Side-chain replacements in a minibinder against a KOW domain-containing protein

The target was a KOW domain-containing protein from Planctomycetota, possibly a single domain of it.

Target sequence: MTAYETKMESCFVALLQLEYVSMPLLPEEPDIFPANLLETVSVEAPWWAIYTRSRQEKALMRQLRQAEIAHYGPIIERRYRSPAGRLRKSYSPLFANYVFLQGDEEARYQAVCSGCVSRCVPVTQTDLLITDLRQVHALIGTGESLAPESRIEPGDIVRIKNGQFAGYEGRVIRREHEIRLVVDVRFMNQGVSVELDDCQMEVIGKIPAS

Starting binder sequence: DEDEETAEAYEALFKYFDRKLDEHEKAGSKENIEIDMPSGTYYFTAKQLDRLLDKIIYMLDLL

A model of the two together, with the target as the first chain:
């Protein structure tokens, strides 16, 4: 058997051996280290956006955790419809190929030594990144159903005044049967949304039309 | 590397099993579904194959 056929066969055998009684959620792997990183980090602390090799975000985070290097790579539950039309769930990085690392050049070098990294980009506006990641991390922590949002569009920026999401700031998008709050990570020019129930909100700014 | 190769293998299995399940449903067949692997041919019910698809998602999310 070729190396490809050997890998396919071993993966298939692993599936047959996996005990499955229901469709369980994955054992949750931490996507942040230390757990209080975003609560305690100084706005002057150095950050890097680590661009990983394809599908190496979780592998990198496991190695960084083992080395006790501070990082955050948000993981969300996604629901998608397979080509056959069945609804399936997966847990994937919110930002494909990115893990945010908090540390100095030595930490960055250790991350590169993992073999999971393609390149590193220093973050210059760390106060903005920390602010945005705090909101994303808090949203994911609610356990609500979230959706990635890949484009920032013109519109109002609001502050939510009551309910579960009181105090969050972001933009609101309207879909036929629901209203969603979008919190963006400006470094990524991307964000994540959650369904809003009826709530009060205050317009605090605008994203201008280009 | 080994995790990337593993992910590619599971994605290929997913596409193959998903296609076989879809063909079976469209045909309206109640017979078992034939799956050809390097080691041999396996036969699964639609429900068993559907469970394998869920297991693949589980394995991919562990990577």

Every structure and every change in binding described here was predicted by computation, not measured.

1. Replacing binder Tyr10 with Ile was predicted to diminish binding, so the starting design remained the baseline, the best design so far. From the binder's first helix, the tyrosine had rested against target Cys11 and Leu15. The variant could not be placed reliably on the target, perhaps because a short, branched side chain cannot cover the same surface as a ring.

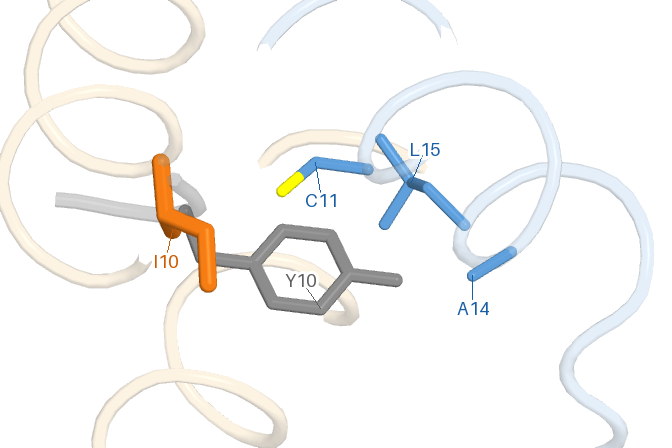
Binder Tyr10 to Ile, with the old side chain in gray, the new one in orange, and target Cys11, Ala14 and Leu15 in blue. The close-ups each come from a single predicted structure, whose polar contacts are dashed; the text counts only contacts that most of the models share.

2. Binder Leu13 to Met and Leu62 to Val left predicted affinity about the same, and neither was kept. Methionine met the same hydrophobic patch as leucine: target Met8, Cys11 and Phe12. At the end of the second helix, Val62 lost a backbone hydrogen bond to target Arg62 and only grazed target Arg55. New packing elsewhere may have offset that loss.

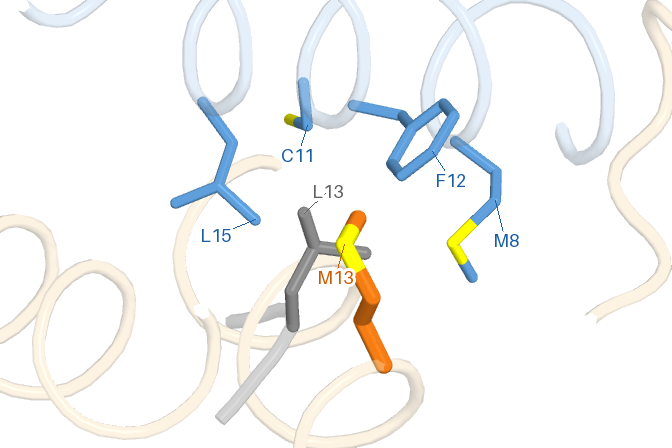
Binder Leu13 to Met among target Met8, Cys11, Phe12 and Leu15.

3. With binder Glu11 to Gln and Ile56 to Arg, the variant underperformed in silico and was dropped. Glu11 had formed a salt bridge with target Arg55, and Ile56 had touched target Leu15. No dependable model of the complex emerged. Neutralizing the acid or bringing a charge to a hydrophobic contact could each have been responsible.

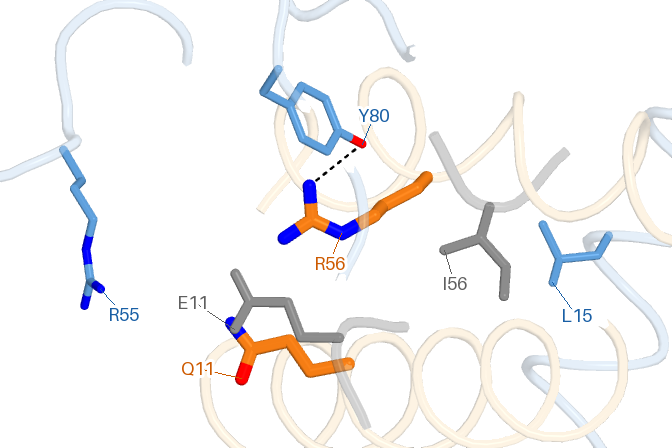
Binder Ile56 to Arg and Glu11 to Gln, with target Leu15, Arg55 and Tyr80.

4. Binder Thr6 to Asp and Pro38 to Lys made little difference to predicted binding, leaving the baseline unchanged. Asp6 turned a hydrogen bond with target Lys7 into a salt bridge, while Lys38, in a loop, paired with target Glu5. However, binder Asp18 lost its hydrogen bonds to target Ser82 and Ala84, which may have cancelled any benefit from the matched charges.

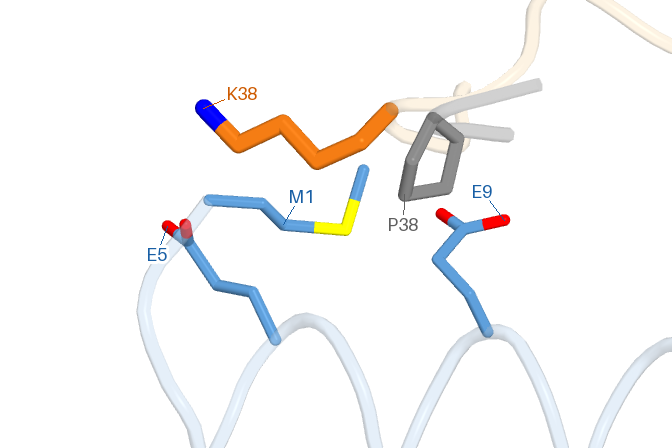
Binder Pro38 to Lys near target Met1, Glu5 and Glu9.

5. Binder Leu53 to His and Lys55 to Leu, both in the second helix, brought a predicted gain and entered the baseline. His53 stayed against target Arg88 and added a hydrogen bond that a leucine side chain cannot make. Leu55 gave up the lysine's hydrogen bonds to the backbone of target Leu15 and Leu18, and lay against target Leu18 and Glu19. Elsewhere, binder Arg51 gained a salt bridge to target Glu19, and binder Asp54 lost one to target Arg88. Each new side chain plausibly matched its neighbors better, but their contributions could not be separated.

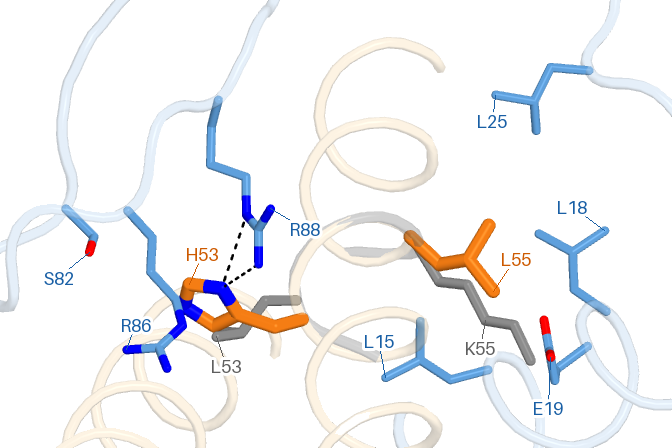
Binder Lys55 to Leu and Leu53 to His, with target residues including Leu18, Glu19 and Arg88.

6. Predicted affinity held roughly steady after binder Ala9 to Met and Glu11 to Tyr, which were not carried forward. Met9 kept the alanine's contacts with target Lys7, Met8 and Cys11 and also reached target Tyr4. Tyr11 merely brushed target Arg55, where glutamate had made a salt bridge. The added packing may have balanced the missing charge pair.

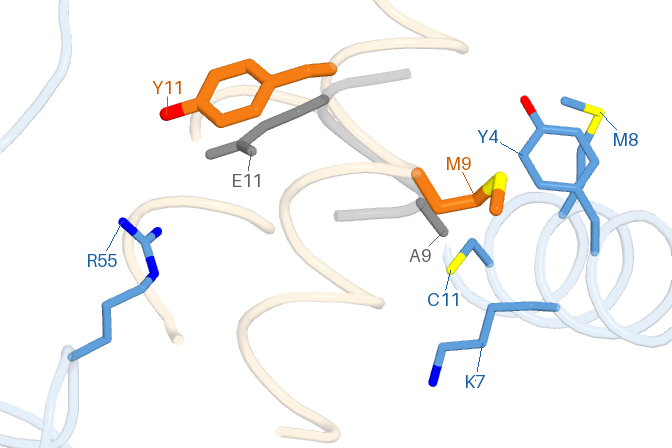
Binder Ala9 to Met and Glu11 to Tyr, with target Tyr4, Lys7, Met8, Cys11 and Arg55.

7. Binder Glu25 to Arg and Ile57 to Lys caused a large predicted loss and were discarded. Glu25 had paired with target Arg86, and Ile57 had sat against target Arg88 and Ser90. The variant's position on the target was uncertain. Both replacements put positive charge near target arginines, making repulsion a likely explanation.

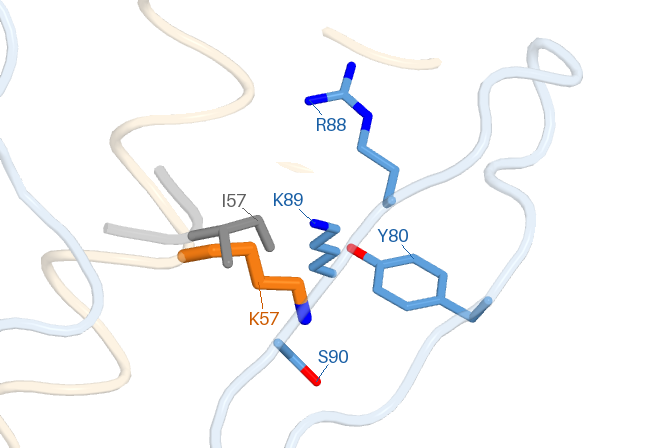
Binder Ile57 to Lys beside target Tyr80, Arg88, Lys89 and Ser90.

8. Binder Asp22 to Glu was predicted to diminish binding sharply, and the baseline stood. The aspartate, in the first helix, had contacted target Ala84, whereas the variant gave no trustworthy arrangement. With the charge unchanged, the extra length may have been hard to accommodate, though that modest contact does not explain so large an effect.

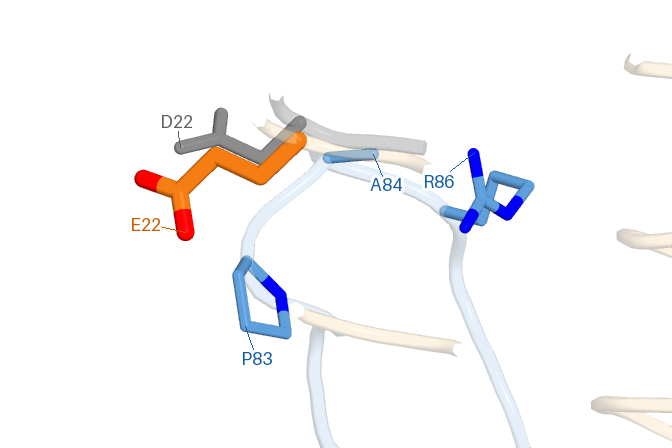
Binder Asp22 to Glu near target Pro83, Ala84 and Arg86.

9. After binder Tyr10 to Ser, predicted affinity was far lower, so tyrosine stayed. Serine scarcely reached target Cys11 and no longer met target Leu15. Together with the isoleucine result, this suggested that the patch favors a broad aromatic side chain over a smaller one, whether polar or hydrophobic.

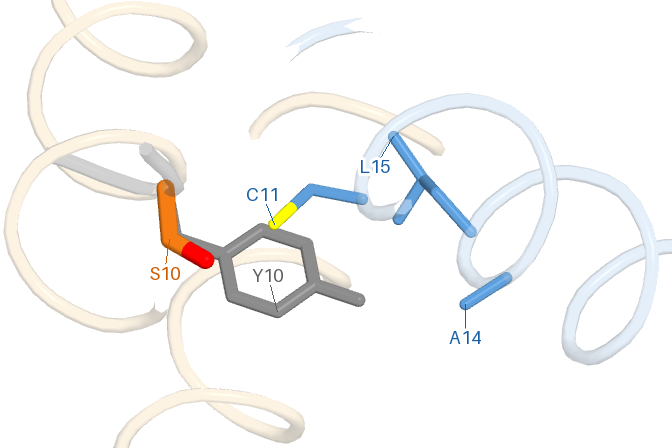
Binder Tyr10 to Ser with target Cys11, Ala14 and Leu15.

10. Binder Leu62 to Ile outperformed the baseline in silico and was adopted. Both residues made the same backbone hydrogen bond to target Arg62, and nothing changed elsewhere, so the contacts do not account for the improvement.

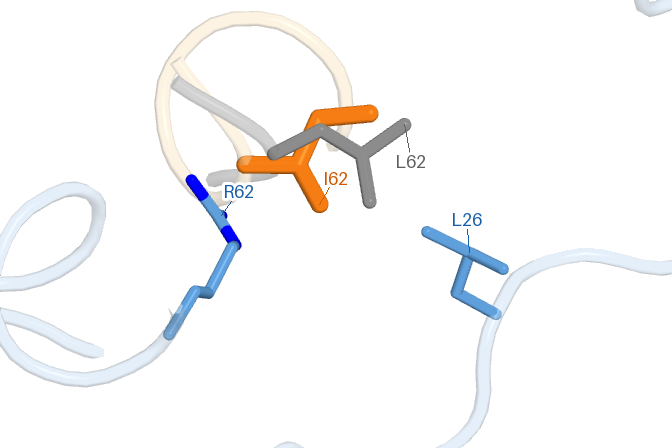
Binder Leu62 to Ile near target Leu26 and Arg62.

11. Together, binder Asp3 to Tyr and Glu25 to Asp were predicted to boost binding, and both joined the baseline. Near the start of the first helix, Tyr3 exchanged a hydrogen bond to target Gln56 for packing against target Gln56 and Ala59. Asp25 preserved the salt bridge to target Arg86. The ring may have buried more surface, or the shorter acid may have had less flexibility to lose on pairing.

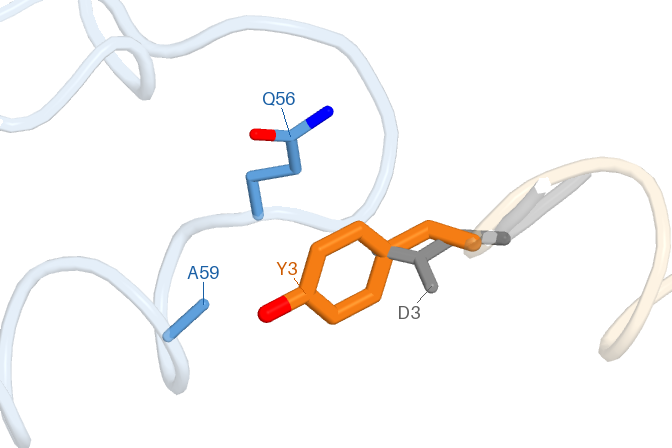
Binder Asp3 to Tyr beside target Gln56 and Ala59.

12. Binder Asp50 to Leu produced a steep predicted loss and was set aside. From the second helix, the aspartate had formed salt bridges with both target Arg86 and Arg88. The variant could not be positioned with confidence, probably because leucine offers these arginines no opposing charge.

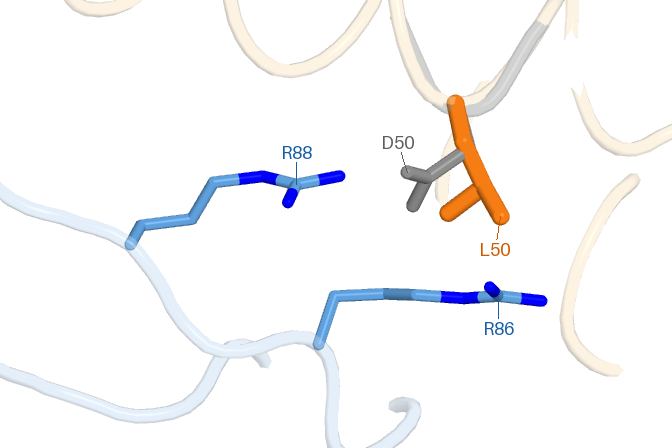
Binder Asp50 to Leu, laid onto the earlier design's pose, with target Arg86 and Arg88.

13. The variant carrying binder Glu5 to Asp and Tyr42 to Ile underperformed by a wide margin in silico and was not kept. Position 5 still only skimmed target Lys7, and position 42, on the second strand, still touched target Phe12. Elsewhere, binder Glu4 lost its bonds to target Ser54 and Arg55, and binder His53 lost contact with target Arg86. The cost may therefore have been indirect, and it could not be assigned to either replacement.

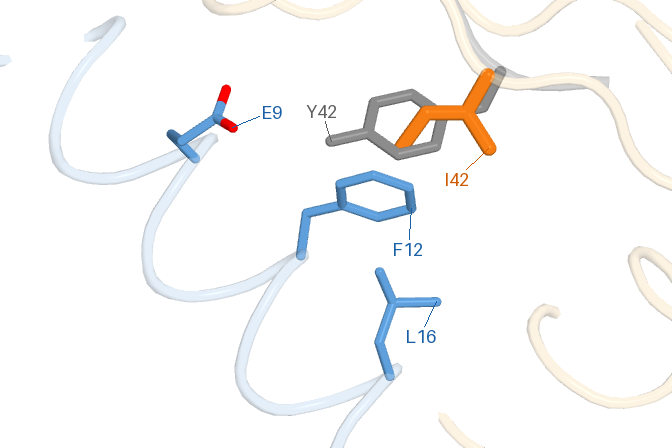
Binder Tyr42 to Ile with target Glu9, Phe12 and Leu16.

14. Binder Arg51 to Tyr lowered predicted affinity, so arginine was retained. Tyrosine still lay against target Glu19 but could not form the salt bridge, suggesting that charge mattered here beyond simple contact.

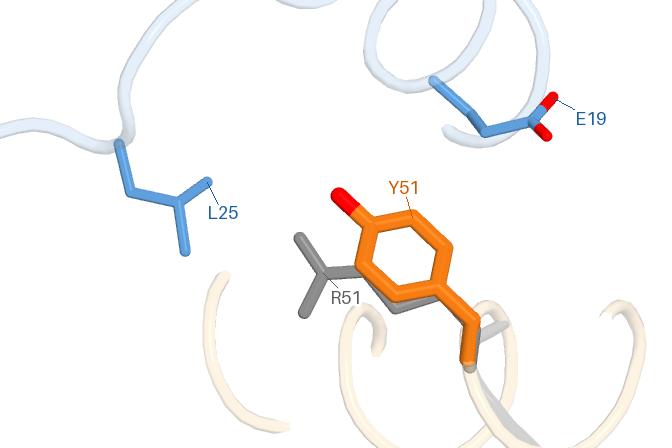
Binder Arg51 to Tyr near target Glu19 and Leu25.

15. At the binder's C-terminus, Leu63 to Tyr led to a large predicted loss and was rejected. The backbone hydrogen bond to target Arg62 disappeared, and the ring made only glancing contact with target Arg55. Binder Glu2, Tyr3 and Glu4 also lost contacts, hinting that the bulkier residue unsettled both ends of the chain.

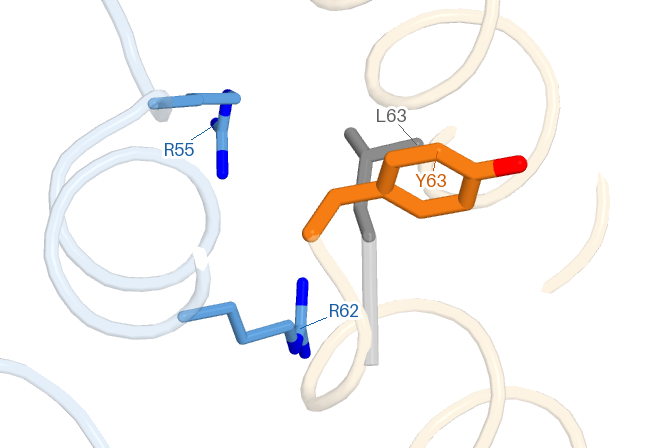
Binder Leu63 to Tyr with target Arg55 and Arg62.

16. Binder Asp25 to Glu and Met37 to Leu were predicted to diminish binding, and neither was adopted. Glu25 still paired with target Arg86. On the first strand, Leu37 kept target Phe12 but lost the methionine's contact with target Met8, while binder Glu4 lost its salt bridge to target Arg55. Leucine's shorter reach may have mattered, as may the return to the longer acid.

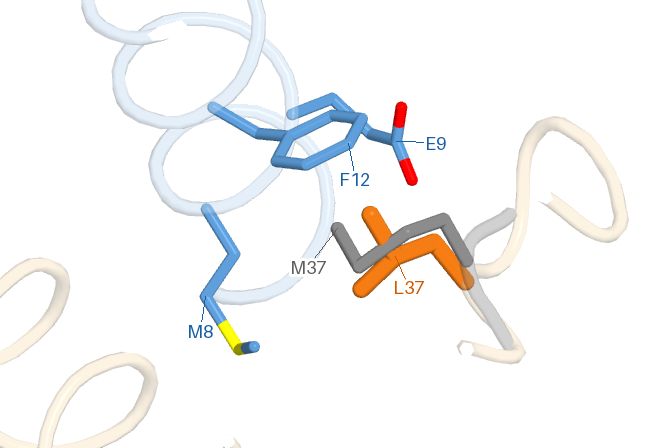
Binder Met37 to Leu beside target Met8, Glu9 and Phe12.

The best design overall was variant 11, which far outperformed the start in silico and had a confidently modelled interface. It carried Asp3 to Tyr, Glu25 to Asp, Leu53 to His, Lys55 to Leu and Leu62 to Ile.

Final binder sequence: DEYEETAEAYEALFKYFDRKLDEHDKAGSKENIEIDMPSGTYYFTAKQLDRLHDLIIYMLDIL

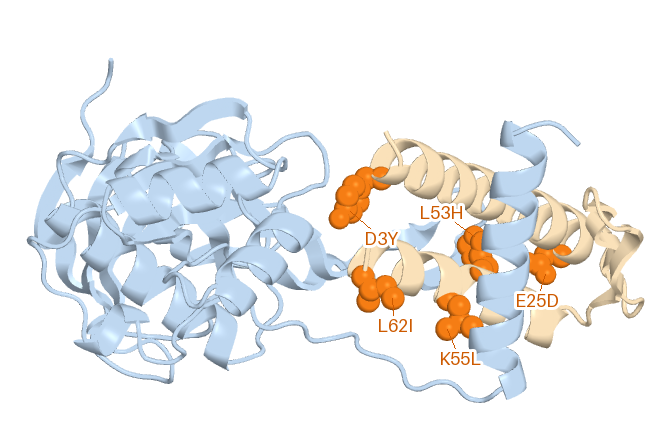
The final complex, with the target in pale blue, the binder in pale orange, and side chains that differ from the start as orange spheres.

The predictions favored a binder that covers the target's helical face at Met8, Cys11, Phe12 and Leu15 with hydrophobic side chains. Binder Tyr10, Leu13, Phe17, Met37, Tyr42, Phe44 and Ile56 supplied that cover. The evidence was clearest for an aromatic ring at position 10, while position 13 appeared to tolerate methionine.

Around this core, the predictions favored complementary charges: acids at binder positions 25 and 50 facing target Arg86, with position 50 also reaching target Arg88, and a basic residue at 51 facing target Glu19. Binder His53 with Leu55, and Tyr3 with Asp25, were favored as pairs, and isoleucine was preferred to leucine at 62.

The changes they disfavored in the binder were shrinking Tyr10, removing the charge at 50 or 51, lengthening Asp22 and placing tyrosine at 63. Less certainly, because the evidence came from paired replacements, they also argued against adding positive charge near target Arg86 and Arg88 or at binder position 56.